Side-chain changes in a minibinder modelled against a PaaI family thioesterase

The starting design was a 76-residue minibinder that laid several of its β-strands across a PaaI family thioesterase from Alphaproteobacteria. All structures and binding outcomes described here were computed, and none was tested by experiment.

Target sequence: MSDAFSFVPDPDHSGWMRWELRDPTRFNAFLGPILTRLEGDKALVRMATERRHSNLADSTHGGALLGFMDAALFAAARTFGVLSAGGAVTLDLSAQFIGTSRIGEPIVAEVELLRETGRMLFMRGLVKQDDAILASFSGTVRKSSPRA

Starting binder sequence: GKPTVDVEFDLDNHMATVTDKDGDTFVTAVHLRPIKGTDDKEARFIYTDKDGNDKTVKTTIPKDAEPIYRTTATVN

This is the structural model for those sequences.
């Protein structure tokens, strides 16, 4: 289970970890590689945007943003050291789409860990491109039980 | 059991390099959290060992630690 994603320093971005699904046939591989780093009490979660993420106006498709926000909950949790690679699941994700993006430039989620319990992670974040806010979101992840 | 690993922290970059007793190294991100009643911080991270098992490490970083800080930590 823990081998599904690699989590190693990114060779092209000093100071960033690369969180990447090994199996290229699954959904998270469609998003592309995700980079993470800590900045103070926030995890920064970064993804390149390419034509496959675009809508008809050449902005980031809302579904790609939602997929990115979902992945960002897990990437941030891994970066905070509060999630092992077990069978964790998203319990909820709520988002407001605020601004538009430009395909070809990366997007970054700034994620805060609001609370960790024995089974739950409560997080919130903003998705940005440069200084523009593209979306706000909150989410809850349930951590797996060992062998349960 | 309480196995230990050697850890080198790059505190400015929020990174940790773990060296196990076999000499294998693993690099990961480290989260620093406040500890109530002190200016020391708790360092917390997970690394994946050579067998694919995730290991959690928690240890204390002194408030006056150098930017490159080395210690031995217990693994859970």
């Amino acid at each position: 289970m823990s081998d599904a994603f690699s989590f190693v320093p990114d060779p092209d971005h000093s100071g960033w970890m690369r969180w990447e699904l090994r199996d290229p046939t699954r959904f998270n591989a469609f998003l592309g590689p995700i980079l993470t780093r800590l900045e103070g009490d926030k995890a920064l979660v970064r993804m390149a945007t390419e034509r496959r993420h675009s809508n008809l106006a050449d902005s980031t498709h809302g579904g790609a943003l939602l997929g990115f926000m979902d992945a960002a909950l897990f990437a941030a949790a891994r970066t905070f050291g509060v999630l092992s690679a077990g069978g964790a699941v998203t319990l909820d994700l709520s988002a407001q789409f605020i601004g538009t993006s430009r395909i070809g430039e990366p997007i970054v989620a700034e994620v805060e860990l609001l609370r960790e319990t024995g089974r739950m992670l409560f997080m919130r974040g903003l998705v940005k491109q440069d200084d523009a806010i593209l979306a706000s979101f909150s989410g809850t992840v349930r951590k797996s039980s060992p062998r349960a | 059991g309480k196995p230990t690993v050697d850890v080198e922290f790059d505190l400015d970059n929020h990174m940790a390099t773990v060296t196990d007793k076999d000499g294998d190294t693993f690099v990961t991100a480290v989260h620093l959290r406040p500890i109530k009643g002190t200016d020391d911080k708790e360092a917390r991270f997970i690394y994946t060992d050579k067998d694919g098992n995730d290991k959690t490490v928690k240890t204390t970083i002194p408030k006056d630690a150098e930017p490159i800080y080395r210690t031995t930590a217990t693994v859970n």

On one side of the interface, binder H14 rested on target L38, M15 on P9 and M17, V27 on P9, and A29 on F7. The middle was built around the end of a target helix, R78 to F80, and the loop following it. Here binder H31 lay against F80, while I46 made a backbone hydrogen bond to R78 and fitted against R78, G81, L83 and S84. Binder T48 also hydrogen-bonded to R78. Binder R33 and R44 both formed salt bridges with target E116, and R44 bonded to the backbone of G81 as well. Further along, the backbone of binder G52 bonded to target S2, and binder D54 lay on S84 and bonded to the backbone of A85.

Each variant was compared with the best design up to that point, called the parent. Changes always refer to binder residues.

(1) Consider R33->Q + R44->K + Y47->W. Relative to the parent, predicted affinity was greatly lowered, and the variant could not be placed reliably on the target. Both arginines had paired with target E116, whereas Y47 had only grazed R78. Glutamine removed one positive charge, lysine altered the shape of the other, and tryptophan added bulk, but their effects could not be separated.

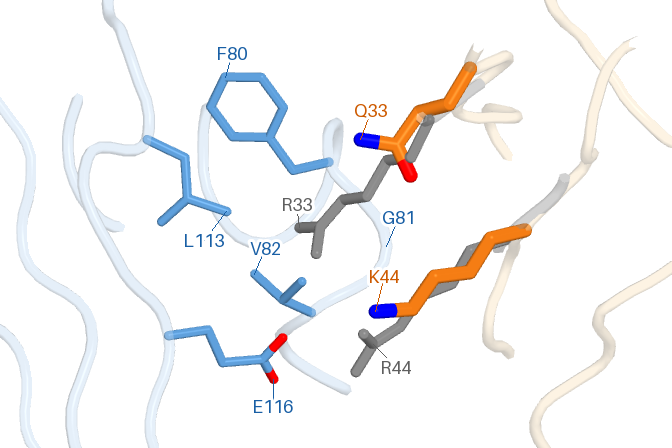
R44->K and R33->Q near target F80, G81 and E116, with old side chains in gray, new ones in orange and target residues in blue. In every panel, a dashed line is a polar contact in that particular model; the text counts only contacts that most of the models share.

(2) In a word, the prediction for D54->L was worse. The aspartate, in strand 6, had rested on target S84 and hydrogen-bonded to the backbone of A85. Leucine is of similar size but has no polar side-chain atoms, so loss of that bond was a plausible cause, although no dependable pose emerged to confirm it.

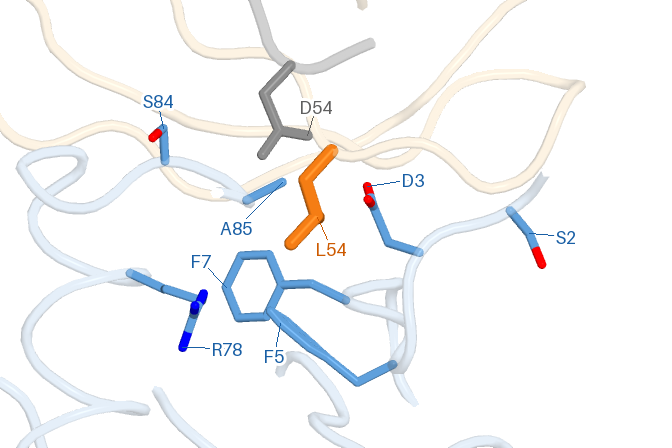
D54->L with target S2, R78, S84 and A85.

(3) Applied to the parent, M15->Y + V27->M + V30->I was predicted to disfavor binding strongly. Binder M15 and V27 had together covered target P9, with M15 also reaching M17, while the loop residue V30 lay at the edge of L38. The model found no convincing arrangement for the variant. All three replacements were larger, which suggested crowding without showing where.

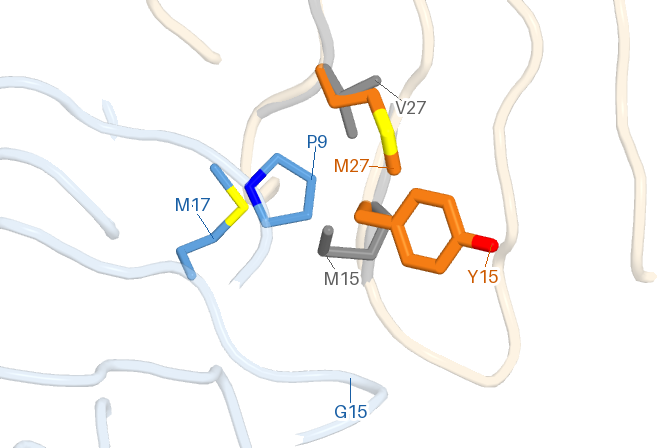
M15->Y and V27->M beside target P9, G15 and M17, with the variant laid onto the parent's pose.

(4) In the R44->Y variant, predicted recognition of the target was far poorer, and the binding mode became uncertain. Arginine had reached from strand 5 to both the backbone of target G81 and the carboxylate of E116. A rigid, neutral ring cannot form a salt bridge and probably suited this polar site badly.

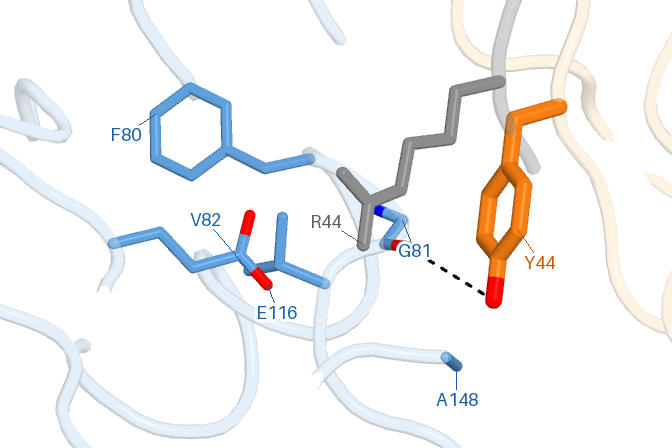
R44->Y near target G81, V82 and E116.

(5) With V30->L, predicted affinity fell sharply and no trustworthy complex was obtained. Valine had made only marginal contact with target L38, so lost contacts did not explain the result. Since the other enlargement here, to isoleucine, had also belonged to a much poorer variant, the loop may have had little room to spare.

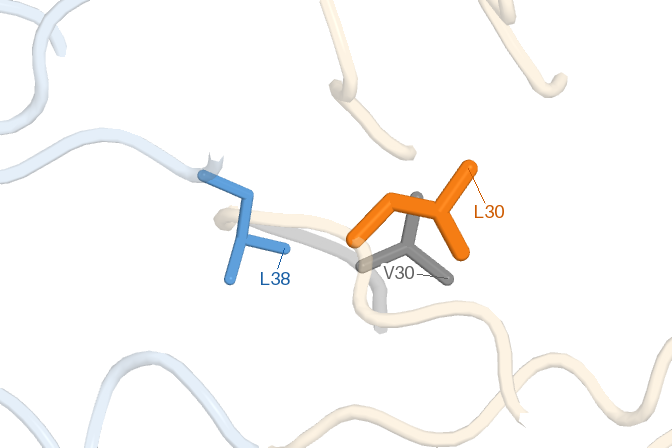
V30->L beside target L38.

(6) The computed verdict on I46->M was worse. Methionine kept the backbone hydrogen bond to target R78 and the packing against G81 and L83, but exchanged packing on R78 and S84 for V82. Elsewhere, binder D54 gained contact with A85, while R44 lost its bond to the G81 backbone. The compact, branched isoleucine seemed to fit the end of the helix better than a flexible, unbranched chain.

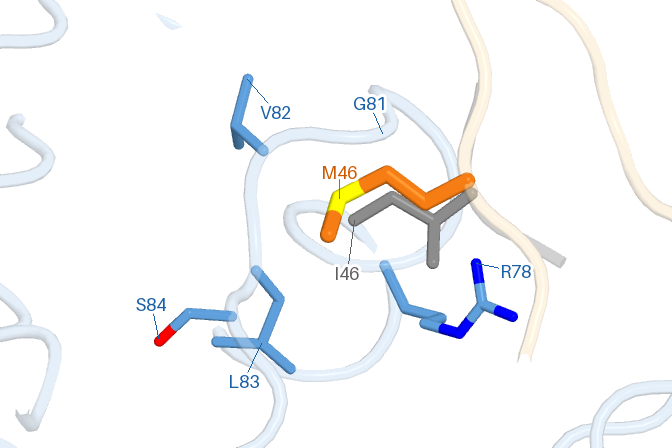
I46->M among target R78, G81, V82, L83 and S84.

(7) The combination F45->Y + Y47->D + D54->E was expected to disfavor binding heavily, and its position on the target was unresolved. Binder F45 and Y47 had only skimmed target G81 and R78, respectively. Glutamate preserved the charge of D54 but was longer, and may have been unable to keep the bond to A85. Replacing an aromatic strand residue with aspartate could equally have unsettled the binder's own sheet.

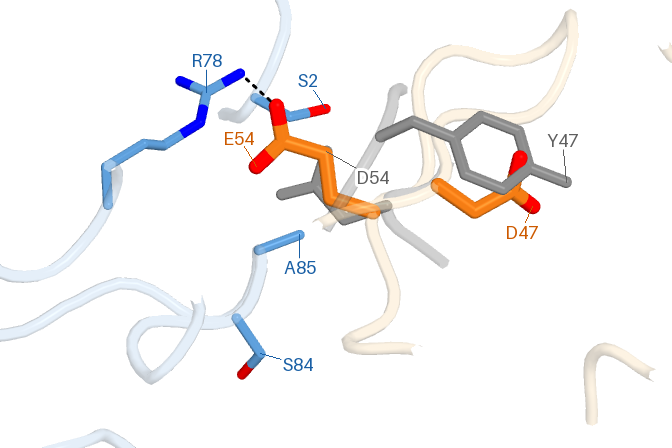
D54->E and Y47->D near target S2, R78, S84 and A85.

(8) In the L32->N variant, modelled recognition was poorer. Leucine, in strand 4, had brushed target D41, and asparagine made no lasting contact. The larger differences lay elsewhere: binder I46 lost both its backbone bond and its packing with R78, while binder M15 gained contact with target G15 and W16. A hydrophobic residue at position 32 may therefore have helped indirectly, by keeping the sheet properly seated.

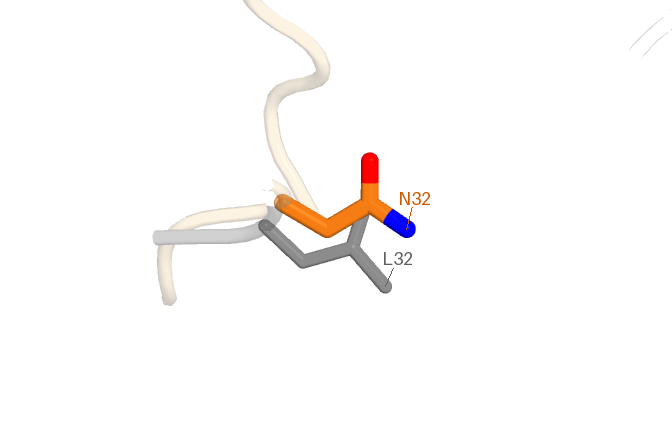
L32->N, with no target residue close enough to be drawn.

(9) Consider H14->Y, which raised predicted affinity. Histidine, in strand 2, had lain against target L38. Tyrosine kept that contact, extended it to G40 and hydrogen-bonded to the G40 backbone. A longer aromatic side chain with a polar tip appeared well matched to a leucine next to an accessible loop backbone. This variant became the parent.

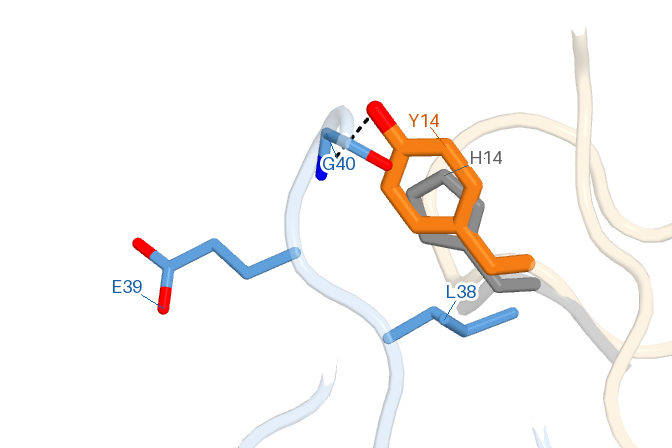
H14->Y with target L38, E39 and G40.

(10) Summed up in a word, R44->H was worse in the prediction. Histidine still bonded to the backbone of target G81 and also packed against that residue, and binder A29 gained contact with T79. The salt bridge to E116, however, disappeared. Histidine is shorter than arginine and mostly uncharged, so, as with tyrosine, the missing charge pair was the likely cost.

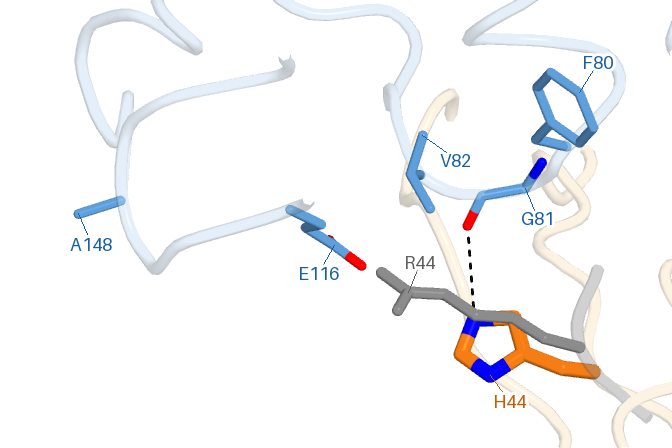
R44->H near target G81, V82 and E116.

(11) Applied to the parent, A29->P was predicted to favor binding greatly. Alanine, in strand 3, had sat only loosely against target F7, M17, L38 and T79, whereas proline packed against all of them. Proline often disrupts strands, but here its ring appeared to fill a largely hydrophobic hollow, and it may also have stiffened the backbone. The change was carried forward with Y14.

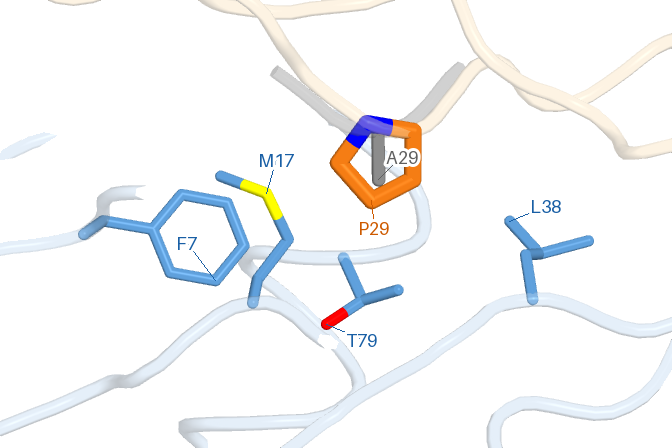
A29->P among target F7, M17, L38 and T79.

(12) In the R44->H + F45->M + D49->L variant, predicted recognition was poorer. This time histidine lost both the G81 bond and the E116 salt bridge, and merely grazed target F80. Position 45 stayed in faint contact with G81, and position 49 had no persistent partner before or after. The result agreed with that of R44->H alone, although the other changes may have contributed.

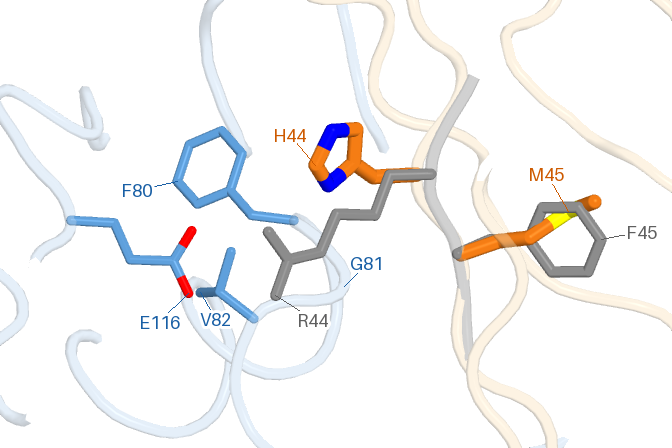
R44->H and F45->M near target F80, G81 and E116.

(13) With N13->P, predicted affinity was much lower. This loop asparagine had lightly touched target R37 and L38. Proline retained only the slight contact with R37, and the adjacent binder Y14 lost packing that it had made with E39 in the parent. These losses were small for so large an effect, but proline may have distorted the turn that positioned the tyrosine.

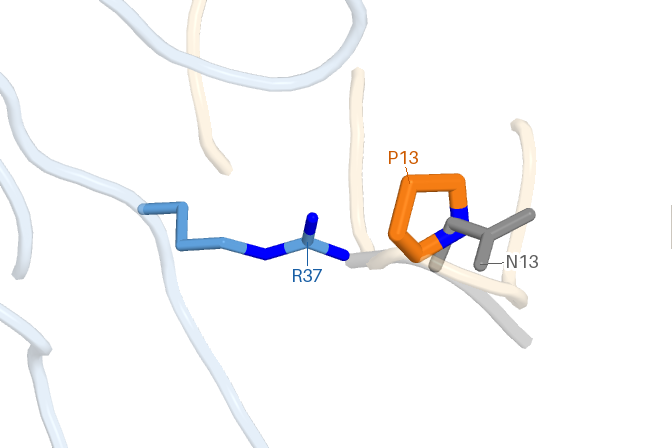
N13->P beside target R37.

(14) The one-word prediction for R44->K was neutral. Lysine gave up the hydrogen bond to target G81 but kept the salt bridge with E116, the reverse of the single histidine change. The comparison implied that a long, positively charged side chain mattered more here than the backbone bond. It also suggested that lysine alone did not account for variant 1, although the parent then had been different. Arginine was retained.

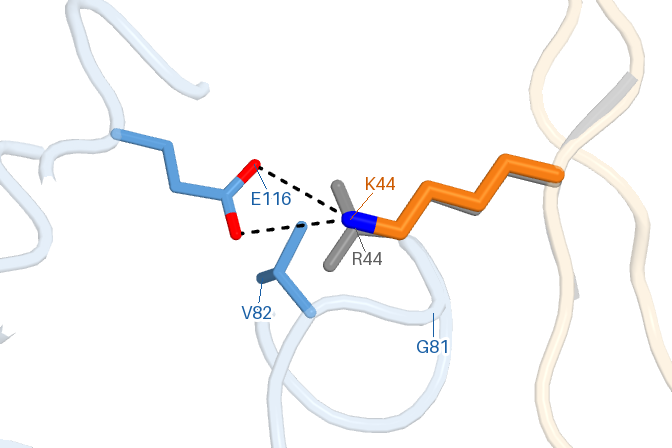
R44->K with target G81, V82 and E116.

(15) Applied to the parent, K58->R was essentially binding-neutral in the model. Neither side chain at this strand 6 position held a steady contact with the target, and the charge was unchanged, so little difference was to be expected. The parent kept its lysine.

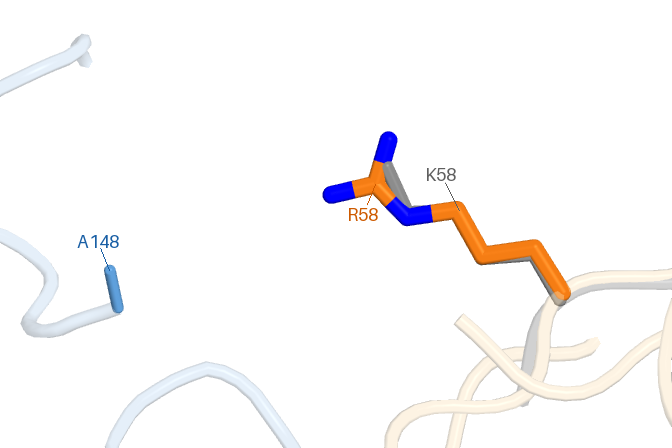
K58->R with target A148.

(16) In the D12->K + V30->S + L32->I variant, predicted recognition was better. The contacts did not explain the gain. Position 12 remained without a stable partner, S30 and I32 touched target L38 and D41 as lightly as their predecessors had, and binder R33 lost its salt bridge with E116. A small residue at 30 and a hydrophobic one at 32 were consistent with earlier results, but no single change could be credited. All three passed into the new parent.

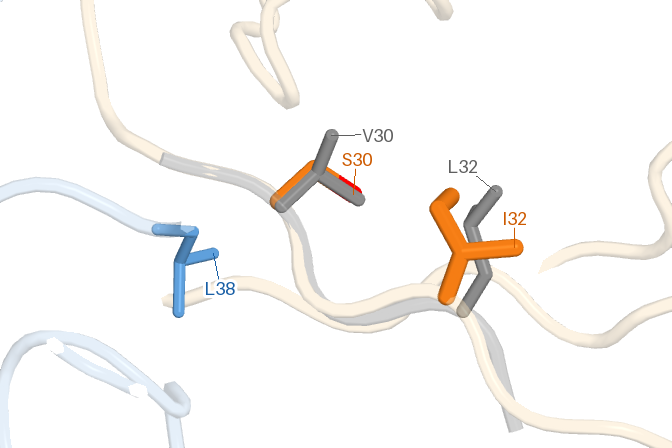
V30->S and L32->I near target L38.

(17) Consider P29->S, which lowered predicted affinity. Serine kept contact with target F7 and made a hydrogen bond to the T79 backbone, but no longer packed against M17, L38 or T79. Binder R33 also gained a salt bridge with target D41. The new polar interactions apparently did not make up for leaving the hydrophobic hollow underfilled.

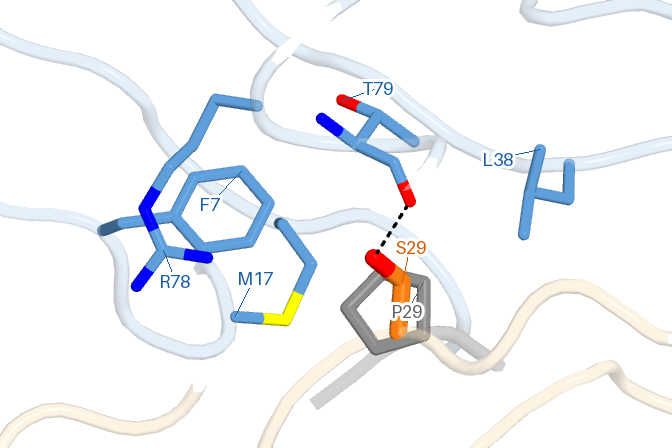
P29->S among target F7, M17, L38 and T79.

(18) Put briefly, the prediction for P29->E was far worse, with no credible placement on the target. Proline had nestled among target F7, M17, L38 and T79. Glutamate would have brought a longer, charged side chain into these mostly nonpolar surroundings, where shedding its water would be costly. Together with alanine and serine, it pointed to a preference for compact hydrophobic bulk.

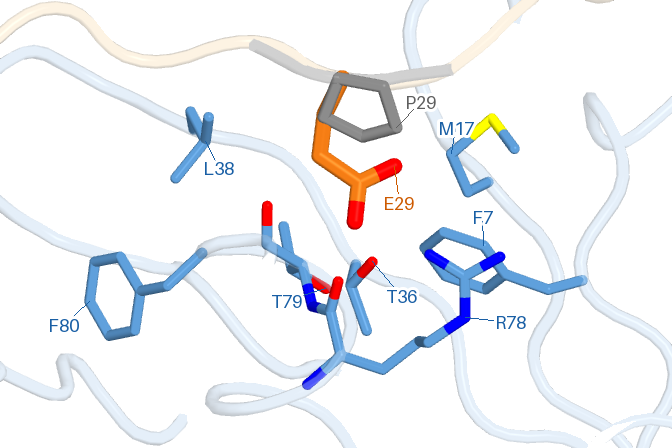
P29->E near target F7, M17, L38 and T79, with the variant laid onto the parent's pose.

The best design overall was variant 16, which differed from the start by D12->K + H14->Y + A29->P + V30->S + L32->I. It was predicted to bind far better than the starting design, and its interface was modelled with confidence.

Final binder sequence: GKPTVDVEFDLKNYMATVTDKDGDTFVTPSHIRPIKGTDDKEARFIYTDKDGNDKTVKTTIPKDAEPIYRTTATVN

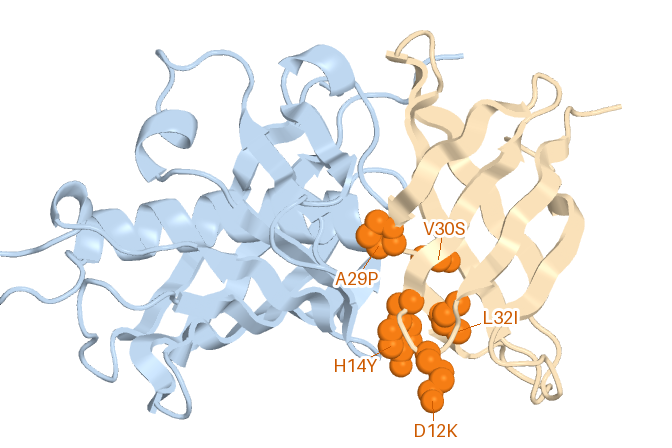
The whole final complex, with the target in pale blue, the binder in pale orange and the side chains that differ from the start as orange spheres.

The predictions favored a binder that filled the hollow formed by target F7, M17, L38 and T79 with a compact nonpolar residue, for which proline at 29 was the best tried. Beside it, they favored tyrosine at 14, covering target L38 to G40 and bonding to the G40 backbone. Around target R78 to A85 they preferred branched isoleucine at 46 and a short, polar aspartate at 54, while target E116 called for a long positive side chain at 44, either arginine or lysine. The salt bridge from binder R33 appeared dispensable. Binder V27 on P9, H31 on F80, T48 on R78 and G52 on S2 completed the interface, although none was varied alone.

The predictions argued against serine and especially glutamate at 29, neutral rings at 44, methionine at 46 and leucine at 54. They also disfavored proline at 13, leucine at 30 and asparagine at 32. These positions hardly touched the target, but probably needed side chains that left the neighbouring contact residues in place.